# Design review: a helical minibinder against SsgA

The starting design was a 69-residue minibinder with three helices, set against SsgA, a Streptomyces sporulation and cell division protein. All structures and binding effects described here were computed, and none was measured.

Target sequence: MPDSCRRTVTATMLLPGGRRLRLPALMVYDPKDCLAVRVTFGLGRPDAATWVFAWELLSRGLTGAAGIGDVRVAPVAGTDARLLLRLGRPGDIAELELDAADVLAFVAVAREHAPRDNREIRDALAGELSRIRQRA

Starting design: MEELARKLVEKVKEFFESEGEELSEEDQKILFEALMEYFKQGGKIKNPDNLDDVLDAAKHALILVRHNL

Here is the predicted structure of the unmutated complex.
Amino acid sequence: MPDSCRRTVTATMLLPGGRRLRLPALMVYDPKDCLAVRVTFGLGRPDAATWVFAWELLSRGLTGAAGIGDVRVAPVAGTDARLLLRLGRPGDIAELELDAADVLAFVAVAREHAPRDNREIRDALAGELSRIRQRA
Amino acid sequence: MEELARKLVEKVKEFFESEGEELSEEDQKILFEALMEYFKQGGKIKNPDNLDDVLDAAKHALILVRHNL
Repeated sequence: MPDSCRRTVTATMLLPGGRRLRLPALMVYDPKDCLAVRVTFGLGRPDAATWVFAWELLSRGLTGAAGIGDVRVAPVAGTDARLLLRLGRPGDIAELELDAADVLAFVAVAREHAPRDNREIRDALAGELSRIRQRA
Repeated sequence: MEELARKLVEKVKEFFESEGEELSEEDQKILFEALMEYFKQGGKIKNPDNLDDVLDAAKHALILVRHNL
């Protein structure tokens, strides 16, 4: 039953010199990889990039600064209508703005399909541990 | 931070046991190392005595390791 949930939105990339570039972003939630979201920027371009992180990080970023490692999310200063994503390492950071309404809609879908009861959560954690084990 | 990570692993171990599953020694080590990296990378936990907060940290830590290491 659980098919992936996909949403294409417009992102705005912040470029040097104050330039802004609008580009498509595809957000995918796959119930079989139920703790993560995949966000692809530049869909349809040869330089498209996909970022994978916990979907709940988007949820946290809607109401305040949140971040782990190379992914940081926060409301744009002075408004709650847009979210700023900062992706990458110091010296090589991409900054992208998303419409908060688009993120909210996607988070609502992810939350509806995410594990809720203890058994589902246990299975999700066990699955992540298994994937890490198999990388060795 | 090491003591905190070890405490969280014990709580996840207890959670697995309460659901009828044993968290193996290998997986305990994997989880411990993931939590250490999570905190090193700026991860936070609101209440380390609250199971939901512990499980949330575990989820984020494991995703971080899968995609960064």

The binder's first two helices lay against a target helix running from N118 to R135. Binder F15 and F16 covered its early turns, I30 met its later ones, and E21 and D27 formed salt bridges with target R122 and R133, respectively. On the third binder helix, L62 sat against target L129 and I132, I63 against target L35 and F53, and R66 paired with target D33 and E128. Binder Y38, Q41 and L64 touched the target loop at I68 and G69.

## 1. E26K

E26K probably made no difference to predicted binding. On the binder's second helix, glutamate and lysine both rested against target R133. The glutamate had formed no salt bridge there, which may explain why reversing its charge was tolerated. The starting design remained the incumbent.

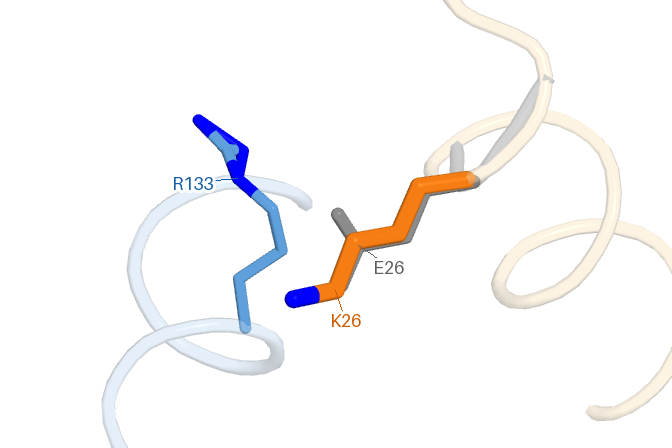
E26K beside target R133, with the old side chain in gray, the new one in orange and target residues in blue. Only one of the repeated predictions is pictured each time, with dashes for its possible hydrogen bonds; only those that persist from model to model count as bonds in the text.

## 2. L31Y

Following L31Y, the complex showed essentially unchanged predicted binding. Both side chains only grazed target L129 from the second helix, so the larger ring apparently found little to cover. Binder A58 gained a contact with target L125, but the substitution was not kept.

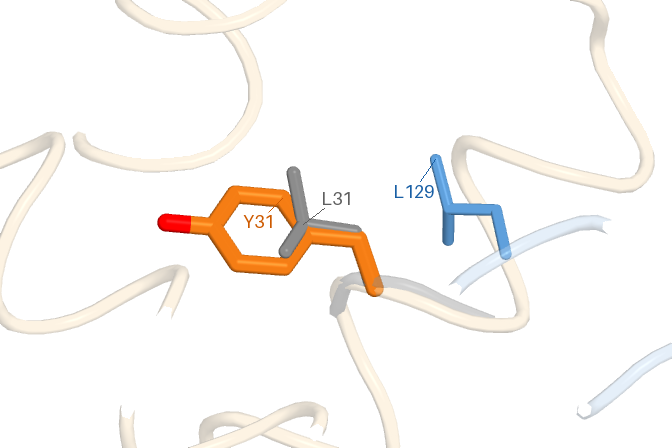
L31Y near target L129.

## 3. A58D

The modelled interaction between the target and the A58D mutant was largely unaffected. Like alanine, aspartate on the third helix scarcely reached target L125, perhaps sparing its charge an unfavorable burial. Binder E19 lost its hydrogen bond to target N118, and the incumbent stood.

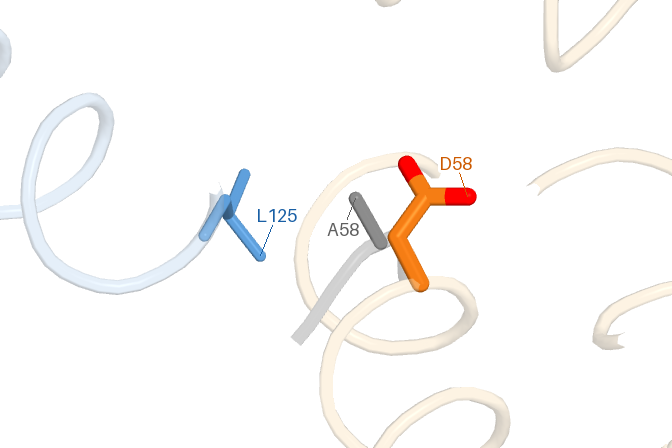
A58D near target L125.

## 4. F15Y/F16V/L62M

F15Y/F16V/L62M was predicted to impair binding and was discarded. Binder Y15 added hydrogen bonds to target N118, and both Y15 and M62 reached target L125. However, binder F16 had covered target R122, L125 and A126, whereas valine only brushed R122. Losing that aromatic surface may have outweighed the gains, although no mutant isolated it.

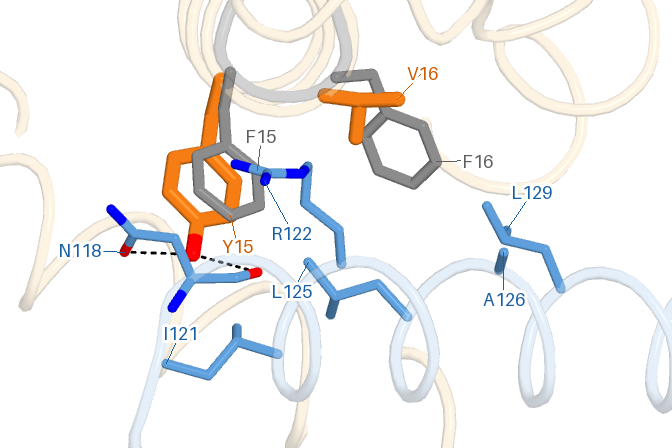
F15Y and F16V among target N118, I121, R122, L125, A126 and L129.

## 5. H60K

Following H60K, the complex showed weaker predicted binding, so histidine stayed. On the third helix, it had lain against target A54 and I68. Lysine gave up those contacts and brought a positive charge close to target R60, suggesting repulsion. Binder Q41 also lost its backbone hydrogen bond to target G69.

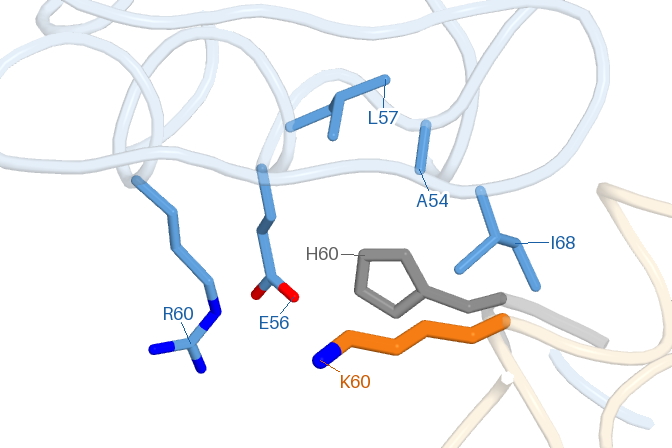
H60K with target A54, E56, L57, R60 and I68.

## 6. H60D

The modelled interaction with the H60D mutant benefited, making it the incumbent. Aspartate also gave up the histidine's packing, but it formed a salt bridge with target R60. Since lysine and aspartate shed the same histidine contacts with opposite results, charge was the likeliest explanation.

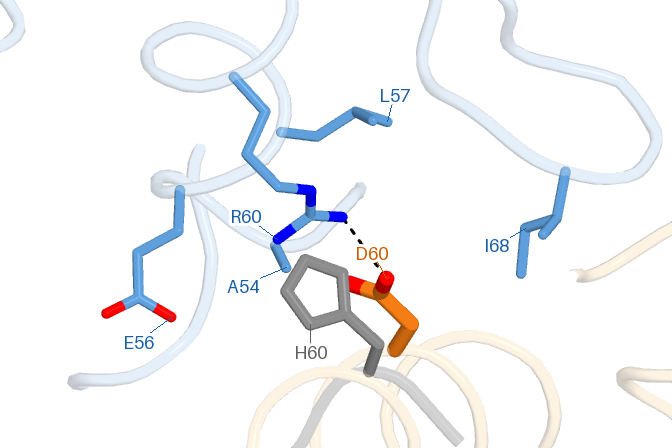
H60D with target A54, E56, L57, R60 and I68.

## 7. E19D/Q41A/G43Y

E19D/Q41A/G43Y was expected to impair binding and was not retained. On the first helix, D19 traded contact with target N118 for a salt bridge to target R122, while Y43, in a binder loop, reached target I68. Binder A41 lost the backbone hydrogen bonds that Q41 had made with target G69 and R72. Alanine has the same backbone groups, so that loss suggested a local shift, which could not be assigned to one substitution.

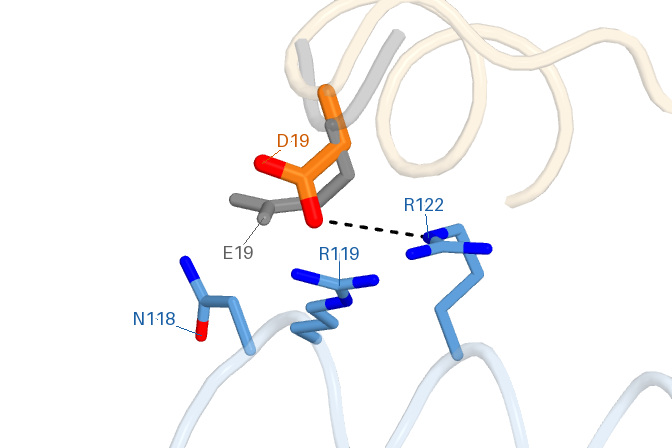
E19D beside target N118, R119 and R122.

## 8. D56N

Following D56N, computed binding was about the same, and aspartate stayed. Binder D56, on the third helix, had sat near the like charge of target E56. Neutral asparagine removed that pairing but made little contact with target E56 or R60, so any repulsion it relieved was probably minor.

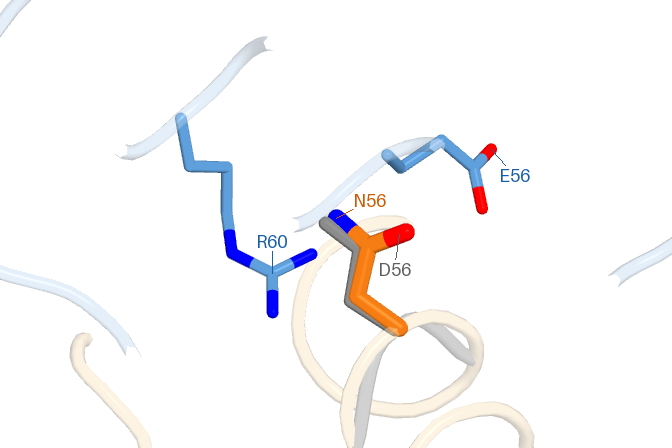
Binder D56N near target E56 and R60.

## 9. K59G

The predicted interaction with the K59G mutant suffered, and lysine was kept. It had packed against target L35 and formed a salt bridge with target E56, and glycine could do neither. Glycine's flexibility may also have destabilized the third helix.

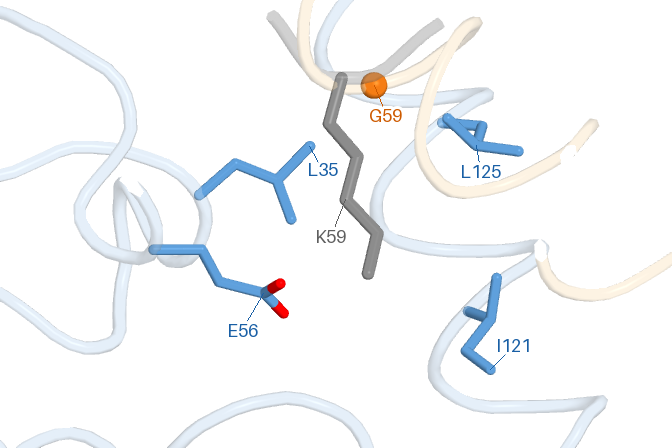
K59G with target L35, E56, I121 and L125.

## 10. H67Q

H67Q was predicted to improve binding and joined H60D in the incumbent. Near the end of the third helix, both histidine and glutamine lay against target V52. Binder L69 gained contact with target R135, while binder R66 came near the like charge of target R38. These mixed changes did not clearly explain the gain.

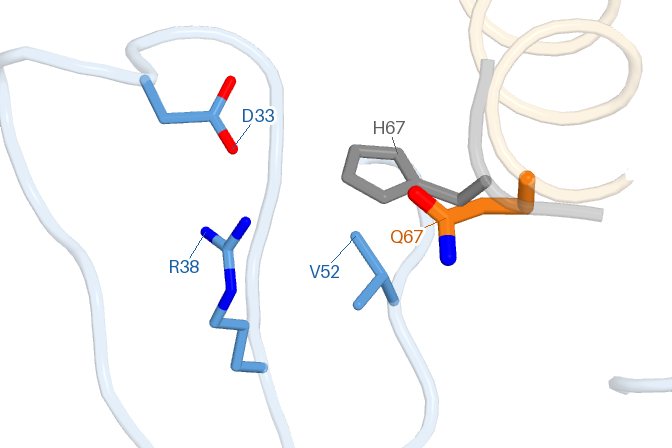
H67Q with target D33, R38 and V52.

## 11. E26R/K59E/D60L

Following E26R/K59E/D60L, the complex showed far weaker predicted binding, and the mutant was dropped. Binder R26 still touched target R133. Binder E59 kept contact with target L35 but lost the salt bridge to target E56, and binder L60 exchanged the bridge to target R60 for packing against L57. Removing two neighboring charge pairs was the plausible cause, though their separate costs were unresolved.

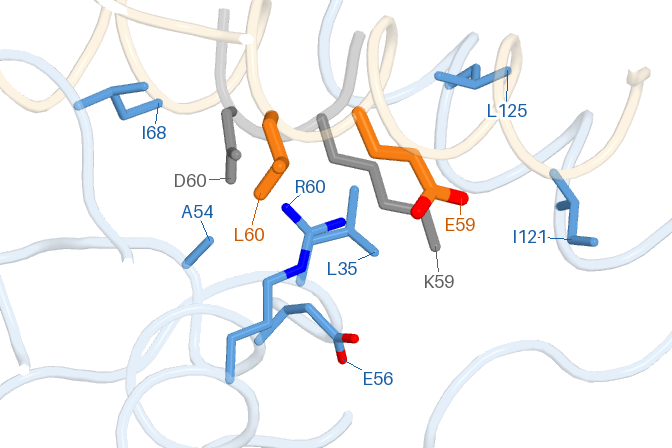
K59E and D60L with target L35, A54, E56, R60, I68, I121 and L125.

## 12. G20I/K59P/L62K

The computed interaction with the G20I/K59P/L62K mutant suffered greatly, and the incumbent stood. The mutant could not be placed reliably on the target, so its contacts were unknown. Proline may have disrupted the third helix besides removing the lysine that paired with target E56. L62K put a charge where leucine had met hydrophobic target L129 and I132. Binder G20 had hardly touched the target, but its loop may have needed glycine's flexibility.

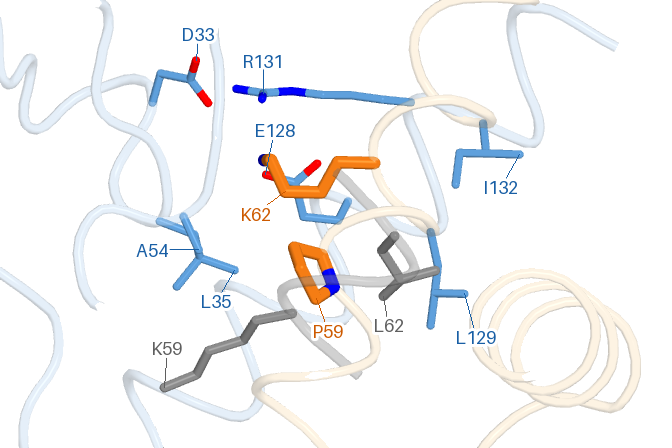
L62K and K59P, overlaid on the incumbent's pose, with target D33, L35, A54, E128, L129, R131 and I132.

## 13. G43Y

G43Y alone was expected to impair binding and was rejected. Where glycine had made little contact, tyrosine lay against target G67 and I68 and hydrogen-bonded to the G69 backbone. However, binder Y38 and Q41 lost their packing on that loop, and binder K59 lost its bridge to target E56. The ring seemed to displace more useful contacts than it supplied, and may also have contributed to the result of mutant 7.

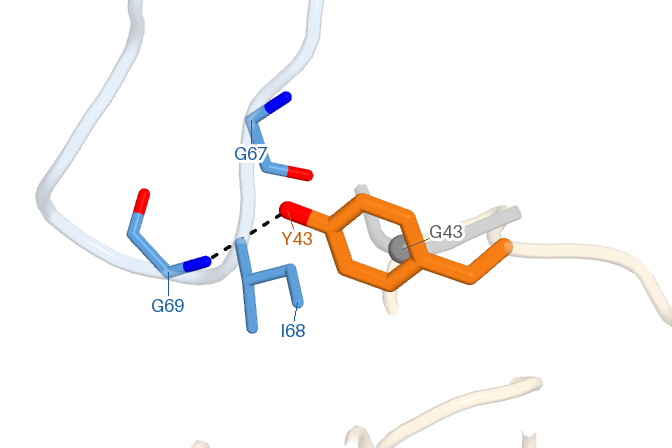
G43Y beside target G67, I68 and G69.

## 14. E26K

Following E26K, now on the H60D/H67Q background, predicted binding was again about the same. Lysine preserved the contact with target R133, reinforcing the impression that charge mattered little at this position. The incumbent was unchanged.

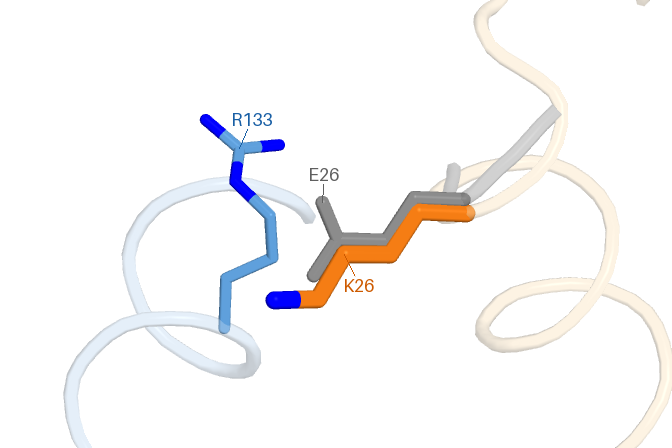
E26K beside target R133.

## 15. E26K/D56E/N68M

The modelled interaction with the E26K/D56E/N68M mutant benefited, and all three substitutions entered the incumbent. Binder D56 had by now a salt bridge to target R60. The longer glutamate kept it, added packing on that arginine, and no longer sat close to target E56. Binder K26 still touched target R133, and binder D27 gained packing there. Binder N68 had grazed target R89, whereas methionine found no consistent partner. Since E26K alone had been neutral, D56E offered the clearest rationale, but it was never tested separately.

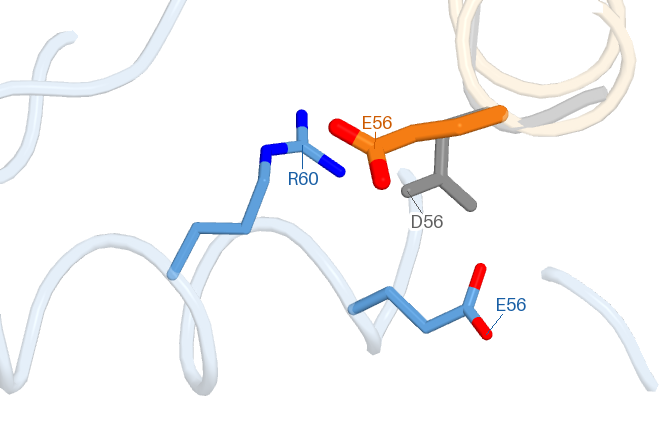
Binder D56E with target E56 and R60.

## 16. E21D

E21D probably made no difference to predicted binding and was not adopted. In the loop after the binder's first helix, aspartate kept the packing and salt bridge with target R122 and added a bridge to target R119. The extra pair brought no evident gain, possibly because water competes well for such charges.

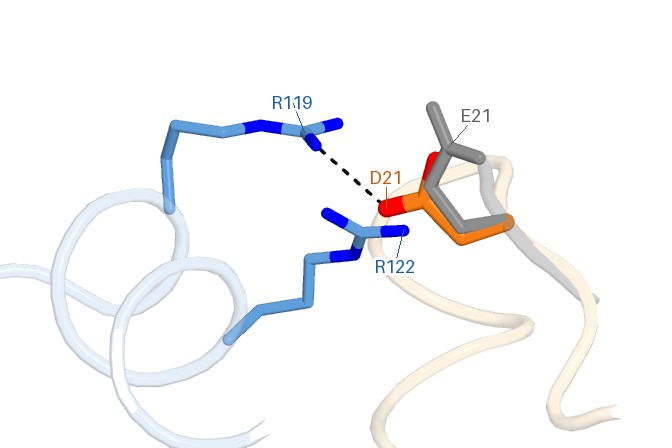
E21D beside target R119 and R122.

## 17. L62V

Following L62V, the complex showed similar computed binding, and leucine stayed. Valine kept contact with target E128 and I132 but no longer reached L129. Neighboring binder I63 lost target A36 and A54 and gained E128. The site apparently tolerated a smaller hydrophobic side chain.

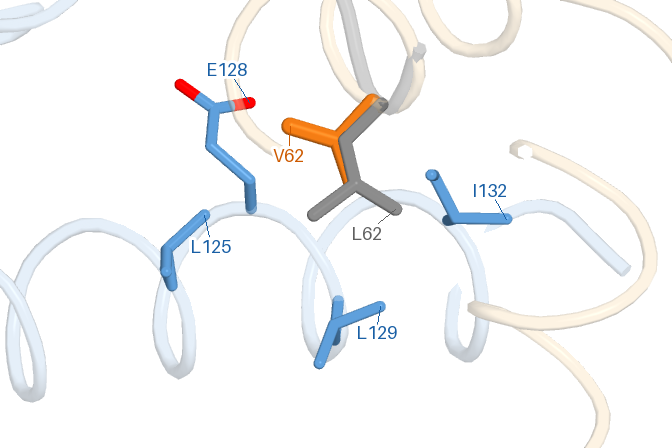
L62V with target L125, E128, L129 and I132.

## The final design and what the target favors

The best design was mutant 15, carrying E26K/D56E/H60D/H67Q/N68M. Its predicted binding was far better than that of the starting design, and its interface was modelled with confidence.

Final design: MEELARKLVEKVKEFFESEGEELSEKDQKILFEALMEYFKQGGKIKNPDNLDDVLEAAKDALILVRQML

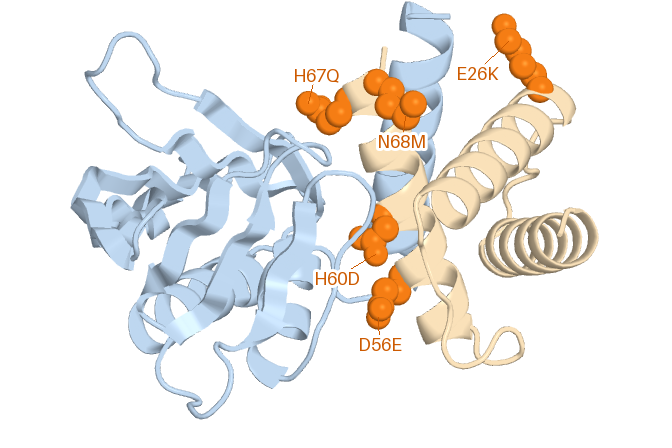
The final complex, with the target in pale blue, the binder in pale orange and side chains that differ from the start as orange spheres.

The predictions favored matched charges on the binder's third helix: lysine at 59 for target E56, and aspartate at 60 for target R60, possibly helped by glutamate at 56. They also preferred glutamine to histidine at binder position 67, against target V52. Hydrophobic binder residues carried much of the remaining interface, with F15, F16, I30 and L62 along the target helix and I63 against target L35 and F53. Binder E21, D27 and R66 supplied further salt bridges, while positions 26, 31 and 58 tolerated the single substitutions tried.

The predictions argued against lysine at binder position 60, removal of K59, and a bulky ring at 43 beside the target's I68 loop. With less certainty, because the substitutions came in groups, they favored keeping an aromatic residue at binder position 16, glutamine at 41, an uncharged side chain at 62, and a third helix free of proline.